The target was the putative N-acetyltransferase YsnE.

Target sequence: MAVSIAIETPLQDDVRALVAALNDHLLPLSPEEFQFKMTVEQMAGSDTTLFVARDEAGQAVGMGALKVHSPQLGEVKRMFTLPEVRGQRVGRHLLERIIELARERKLDVVMLETGTGDGMAEAHRLYTRYGFVPRGPFLDYPDSEWSAFFELPLMAEAKA

Starting minibinder sequence: MTDKELRKVILRWVAEDDEERQKELLRQIMAGSARLAEETENPGDKRRLKRMFKIFGELYDMYN

Predicted structure:
């Protein structure tokens, strides 16, 4: 399946629906106090860049965002693909675009928090394949059994 | 093996292209994670190391 990925505002009806689908997907997976969800309005903030994957018909089928916390630290947020396009490639392409942007912004590190249940196993393996390494909590995230934390150091690219 | 040494083995695995070497690195990561998890008294570190064991065990099991 051919998808295109572009930076888009989350303030569109179909992206709002995708965000709602992600929230519904997360709802049964952990206690609400360990679900660290950005609202669509927060995703529209100037510190956040949203990538949207669209199929050939223009349907929004996936998303992922980079939130910049400081000149040194970025965070992957709101990663999601619809079950209908289930495959490592859409999620892969979204993650690649996020990492590319983080390097363009000259961030020192990209981090992420994600769930820990069996439904997250594929995502954990994907992040690990891209060089994200498990770590402890970051920022003010609590340490709990419901959260896994990863970091991707962004080394200086002198050889490029 | 220390926690720092374990992280180095993980990074080596990410860079490795040979399937048999990948499997050997995964075995080392799993063994190191399990041993450190057993030895570590910090509960958060224990959870992280047990999670490492699970993730890398699943990756190992994907090799046939």
């Amino acid at each position: 399946m051919a998808v295109s990925i572009a930076i888009e505002t989350p303030l569109q009806d179909d992206v709002r629906a995708l965000v709602a689908a992600l929230n519904d997907h997360l709802l049964p997976l952990s206690p609400e106090e360990f679900q660290f969800k950005m609202t669509v309005e927060q995703m529209a903030g100037s510190d956040t860049t949203l990538f949207v994957a669209r199929d050939e018909a223009g349907q929004a089928v996936g998303m992922g965002a980079l939130k910049v916390h400081s000149p040194q630290l970025g965070e992957v947020k709101r990663m999601f693909t619809l079950p209908e396009v289930r495959g490592q490639r859409v999620g892969r392409h979204l993650l690649e675009r996020i990492i590319e942007l983080a390097r363009e912004r000259k961030l020192d590190v990209v981090m992420l928090e994600t769930g820990t249940g069996d439904g997250m196993a594929e995502a954990h393996r994907l992040y690990t394949r891209y060089g994200f390494v498990p770590r402890g909590p970051f920022l003010d995230y609590p340490d709990s059994e419901w959260s896994a934390f990863f970091e991707l150091p962004l080394m200086a690219e002198a050889k490029a | 093996m220390t926690d720092k040494e374990l992280r180095k083995v993980i990074l080596r695995w990410v860079a490795e292209d040979d399937e048999e070497r990948q499997k050997e690195l995964l075995r080392q990561i799993m063994a190191g994670s399990a041993r450190l998890a057993e030895e570590t008294e910090n509960p958060g570190d224990k959870r992280r190391l047990k999670r490492m064991f699970k993730i890398f065990g699943e990756l190992y099991d994907m090799y046939n």

All structures and outcomes came from computational prediction and scoring of the interface, and none was confirmed by experiment.

The first design carried I10A and was inferior by the score to the starting sequence, which remained the working design. Ile10, in helix 1 of the binder, had rested against Val133 of the target. The alanine variant could not be placed reliably, but its lone methyl group probably left this hydrophobic contact unfilled.

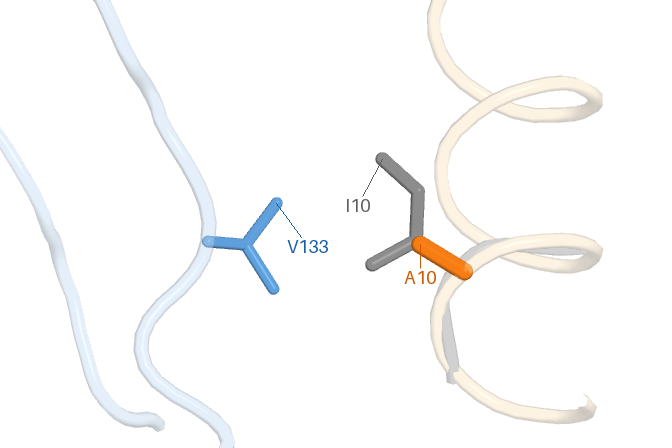
I10A beside target Val133, with the variant laid onto the earlier design's pose, the old side chain in gray, the new one in orange and the target in blue. Only one of the repeated predictions is pictured each time, with dashes for its possible hydrogen bonds; the discussion ignores those that don't recur across predictions.

R7W, also in helix 1, was expected to give a weaker binder than the working design. Arg7 had formed a salt bridge with Glu151 on a target strand, whereas the tryptophan design had no dependable predicted arrangement. An indole offers a broad surface but no positive charge, so loss of the ion pair was a plausible cause.

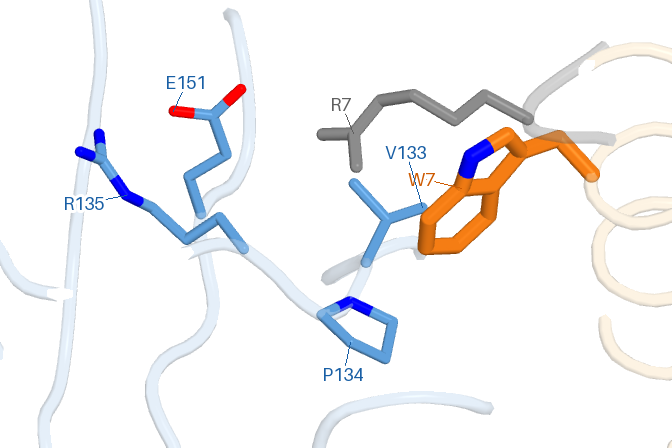
R7W with target Val133, Pro134, Arg135 and Glu151.

A glutamine at the same position, R7Q, also scored as inferior, and the placement of the binder was uncertain. Glutamine is polar and can donate hydrogen bonds, but it is shorter than arginine and neutral, which presumably made it a poor partner for target Glu151.

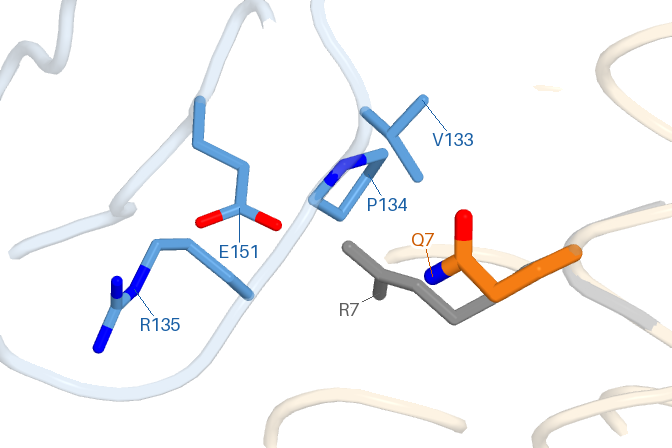
R7Q superimposed on the earlier design's pose, near target Val133, Pro134, Arg135 and Glu151.

The design with E58L, in helix 3, was expected to be a weaker binder. Glu58 had paired with the positive charge of Arg125 on a target helix. Leucine cannot form that salt bridge, and the prediction was too uncertain to show whether it found any nonpolar contact in exchange.

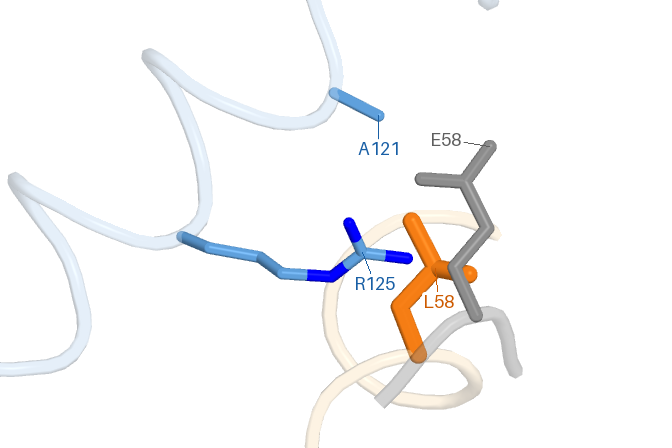
E58L with target Ala121 and Arg125.

Substitution R51Y in helix 3 left the design inferior by the score. Arg51 had lain against Ala148 on a target strand without forming a salt bridge to the target. No reliable complex emerged with tyrosine, whose rigid, bulky ring may have been harder to accommodate there than a flexible arginine.

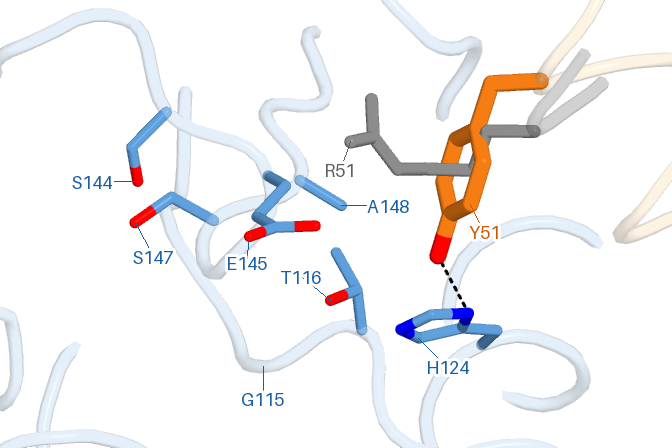
R51Y among target residues including Thr116, His124, Ser144, Glu145 and Ala148.

With E58N, predicted binding was weaker than for the working design. Asparagine shortened the side chain and exchanged the carboxylate that had met target Arg125 for a neutral amide. Its contacts could not be assigned, but the result suggested that polarity alone did not replace the charge and reach of glutamate.

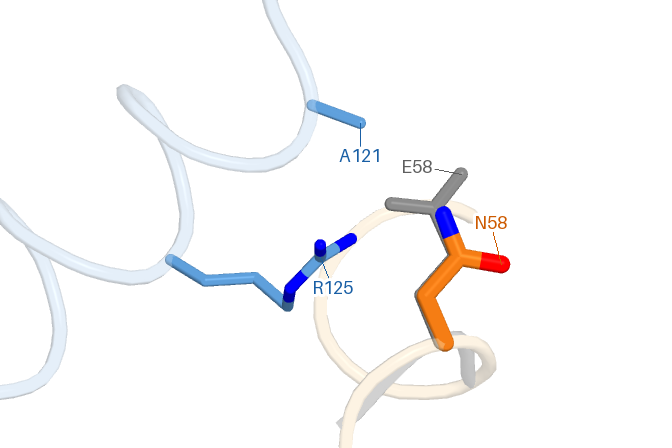
E58N overlaid on the earlier design's pose, beside target Ala121 and Arg125.

R47S, in helix 3, produced an inferior score. Arg47 had reached a target loop, where it formed a salt bridge with Asp143 and leaned against Glu145. The serine design was not positioned with confidence; a small, uncharged side chain was probably unable to engage this acidic stretch.

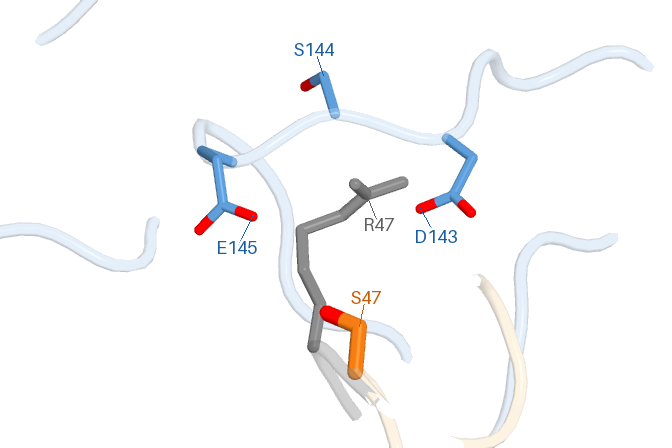
R47S with target Asp143, Ser144 and Glu145.

The W13F design was expected to bind more weakly. Trp13 in helix 1 had covered Thr128 and Arg129 of the target helix. Phenylalanine kept an aromatic ring but offered less surface, so it may have covered that patch less well, although no trustworthy geometry was available to confirm this.

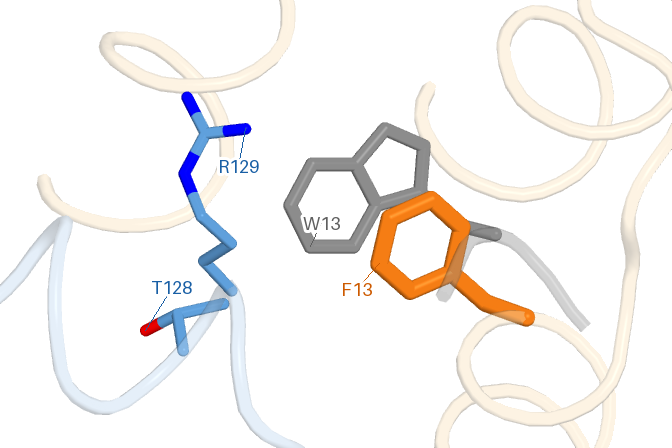
W13F with target Thr128 and Arg129.

The charge reversal R47E was inferior to the working design by the score. It put a carboxylate where arginine had contacted target Asp143 and Glu145, and the binding mode became uncertain. Repulsion was plausible, but since neutral serine had also scored lower, removal of the arginine may have been sufficient.

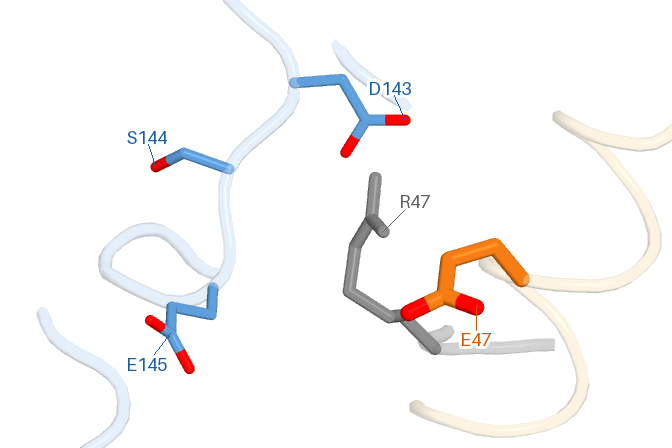
R47E beside target Asp143, Ser144 and Glu145.

A weaker binder was predicted for E58G. Glycine removed the side chain that had paired with target Arg125, and it also tends to destabilize helices. The complex was not reliably modelled, but the leucine, asparagine and glycine designs all lacked the negative charge, pointing to the salt bridge as their shared loss.

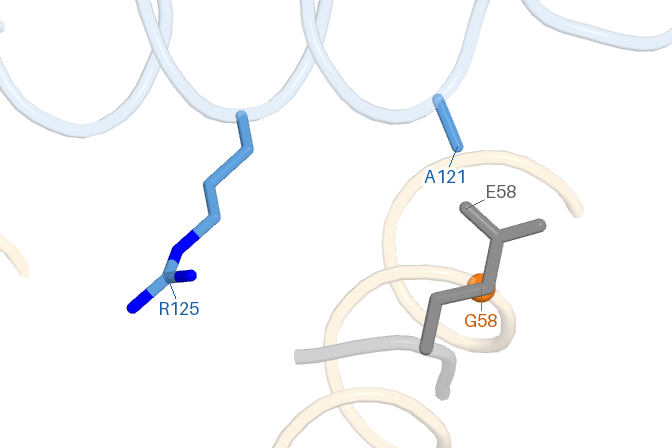
E58G near target Ala121 and Arg125.

R48H, in helix 3, scored as inferior, and the starting sequence was again retained. Arg48 had lain along Pro134 and Arg135 in a target loop. Histidine is shorter and less flexible and may not have followed that surface, though the model left its position in doubt.

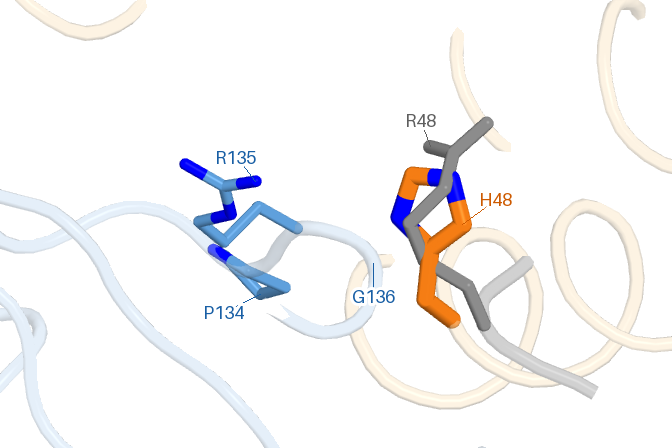
R48H with target Pro134, Arg135 and Gly136.

The design with R51L was expected to be a far stronger binder and became the working design. Where Arg51 had rested against target Ala148, Leu51 only grazed His124, Ala148 and Phe150. Such light contacts did not explain the size of the gain. One possibility was that leucine, which favors helices, suited these largely nonpolar surroundings by removing an unpaired charge without adding the bulk of tyrosine.

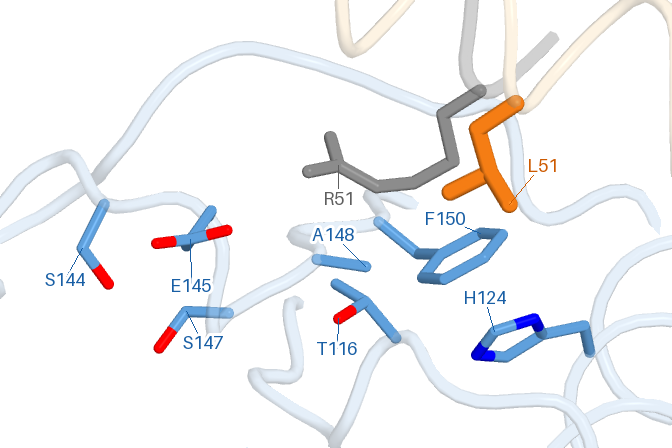
R51L among target residues including His124, Ala148 and Phe150.

Added to the Leu51 working design, I55H was far inferior by the score. Ile55, one turn farther along helix 3, had nestled among target His124, Arg125, Thr128 and Phe150, spanning the helix and a strand. The histidine design gave no credible docking geometry. A flat, polar imidazole probably fitted poorly in a site that had held a branched hydrocarbon.

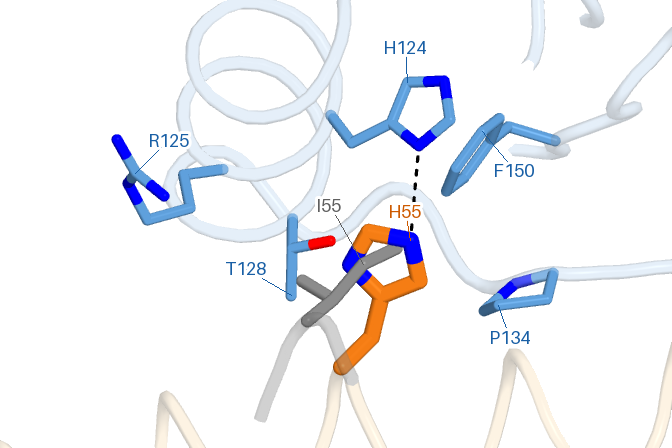
I55H with target His124, Arg125, Thr128, Pro134 and Phe150.

R7Y was expected to weaken binding and was not kept. The salt bridge to target Glu151 gave way to a contact between Tyr7 and target Val133. Elsewhere, binder Arg48 left target Pro134, met Gly136 and formed a salt bridge with Asp143. These new interactions apparently did not make up for those lost.

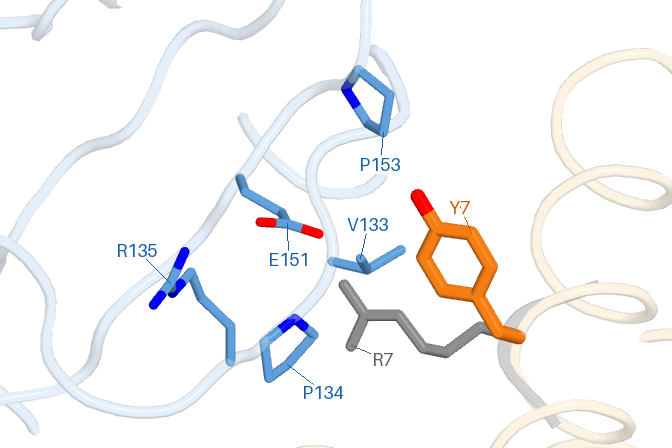
R7Y with target Val133, Pro134, Arg135, Glu151 and Pro153.

The score for L51T was far inferior to that of the working design. Leu51 had made only glancing contact with target His124, Ala148 and Phe150, yet with threonine the binder could no longer be placed reliably. Threonine is shorter, more polar and less favorable in a helix, and any of these differences could have mattered. Leucine was retained.

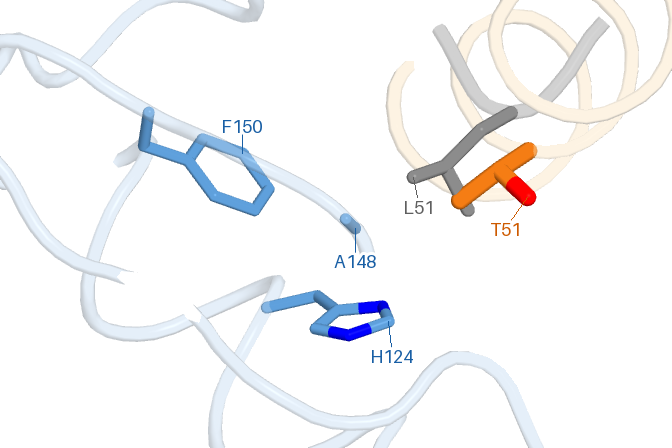
L51T beside target His124, Ala148 and Phe150.

M62Q, near the end of helix 3, left the score essentially unchanged and was not carried forward. Met62 had rested against target Arg125, whereas Gln62 formed a hydrogen bond with target Arg129. The exchange of a packing contact for a polar one appeared roughly even, suggesting that this position accepted either chemistry.

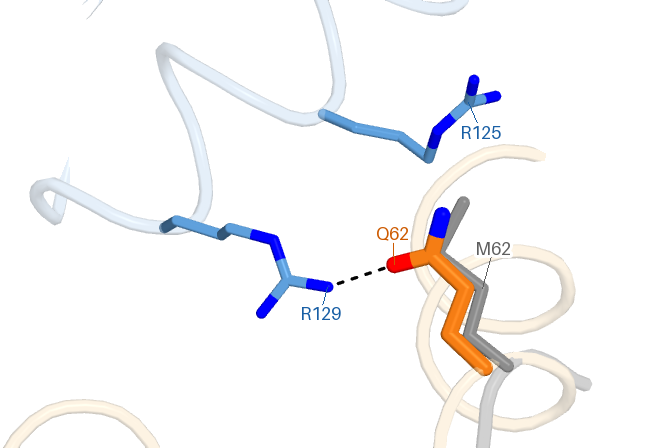
M62Q with target Arg125 and Arg129.

The W13Y design was expected to be a far weaker binder. Trp13 had lain across target Thr128 and Arg129, but Tyr13 merely brushed Arg129, and added packing between binder Glu58 and target Arg125 did not compensate. Together with the phenylalanine result, this implied that the position needed the larger indole surface and that a single aromatic ring was insufficient.

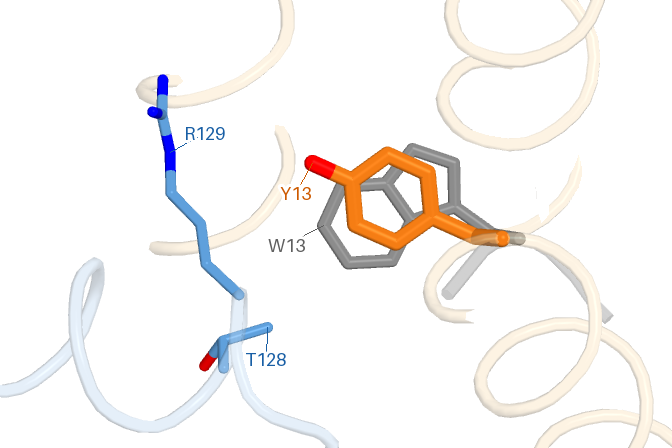
W13Y beside target Thr128 and Arg129.

F56Y, in helix 3, was superior by the score and joined R51L in the working design. Tyr56 kept the contact that Phe56 had made with target Thr128 and also reached Pro134, while binder Trp13 lost its contact with target Arg129. The hydroxyl group lengthens the side chain, and spanning the target helix and the neighboring loop may have outweighed that loss. No hydrogen bond to the target was identified for it.

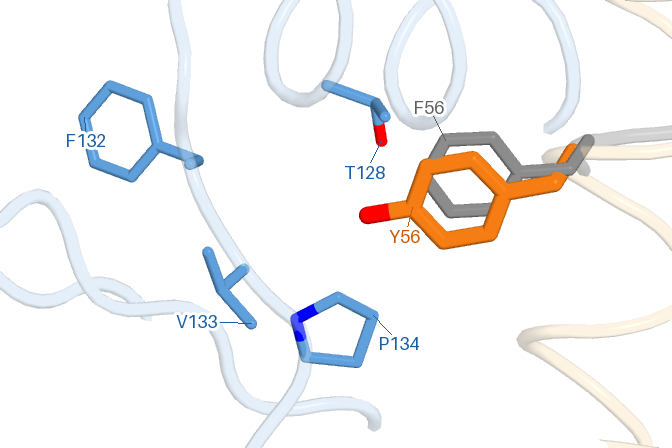
F56Y with target Thr128, Phe132, Val133 and Pro134.

R7Q, now combined with Leu51 and Tyr56, was expected to give a far weaker binder and was not kept. The salt bridge from Arg7 to target Glu151 disappeared, and Gln7 made only marginal contact with target Val133 and Pro134. The substitution had thus scored lower in both backgrounds, suggesting that the gains in helix 3 had not made this ion pair dispensable.

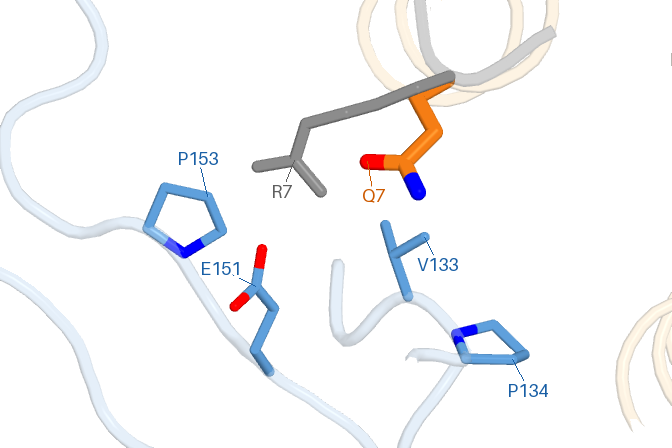
R7Q with target Val133, Pro134, Glu151 and Pro153.

The best design overall carried R51L/F56Y. It was far superior to the starting sequence by the score, and its interface was predicted with confidence.

Final minibinder sequence: MTDKELRKVILRWVAEDDEERQKELLRQIMAGSARLAEETENPGDKRRLKLMFKIYGELYDMYN

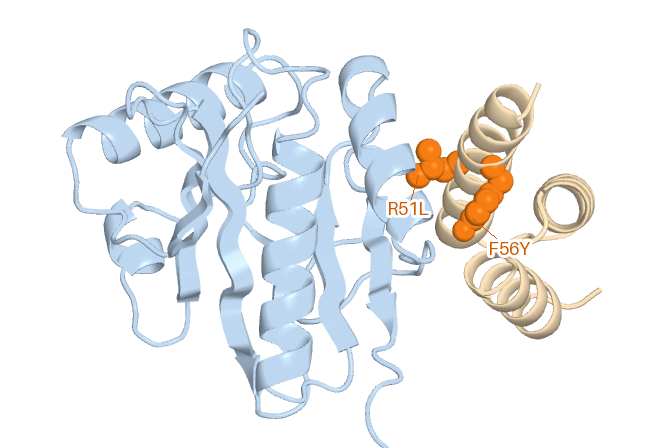
The whole final complex, with the target in pale blue, the binder in pale orange and the R51L/F56Y side chains as orange spheres.

Overall, the predictions favored a binder that presented a largely hydrophobic face from helices 1 and 3. In helix 3, Leu51 met target His124 in the final model, Ile55 sat against His124, Thr128 and Phe150, and Tyr56 linked Thr128 with Pro134. In helix 1, Ile10 supplied an aliphatic contact to target Val133, and Trp13 a large aromatic surface against Thr128. Binder Val14, Met52 and Leu59 also contacted the target but were not varied, so their preferences remained unknown.

Around that face, the predictions favored long side chains of complementary charge: binder Arg7 for target Glu151, binder Arg47 for target Asp143, and binder Glu58 for target Arg125. Arginine was also preferred to histidine at binder position 48, along target Pro134 and Arg135, while position 62 tolerated either methionine or glutamine. The predictions disfavored removing any of these salt bridges, shrinking Ile10 or Trp13, placing histidine at position 55, and filling position 51 with a charged, small polar or bulky aromatic side chain in place of leucine.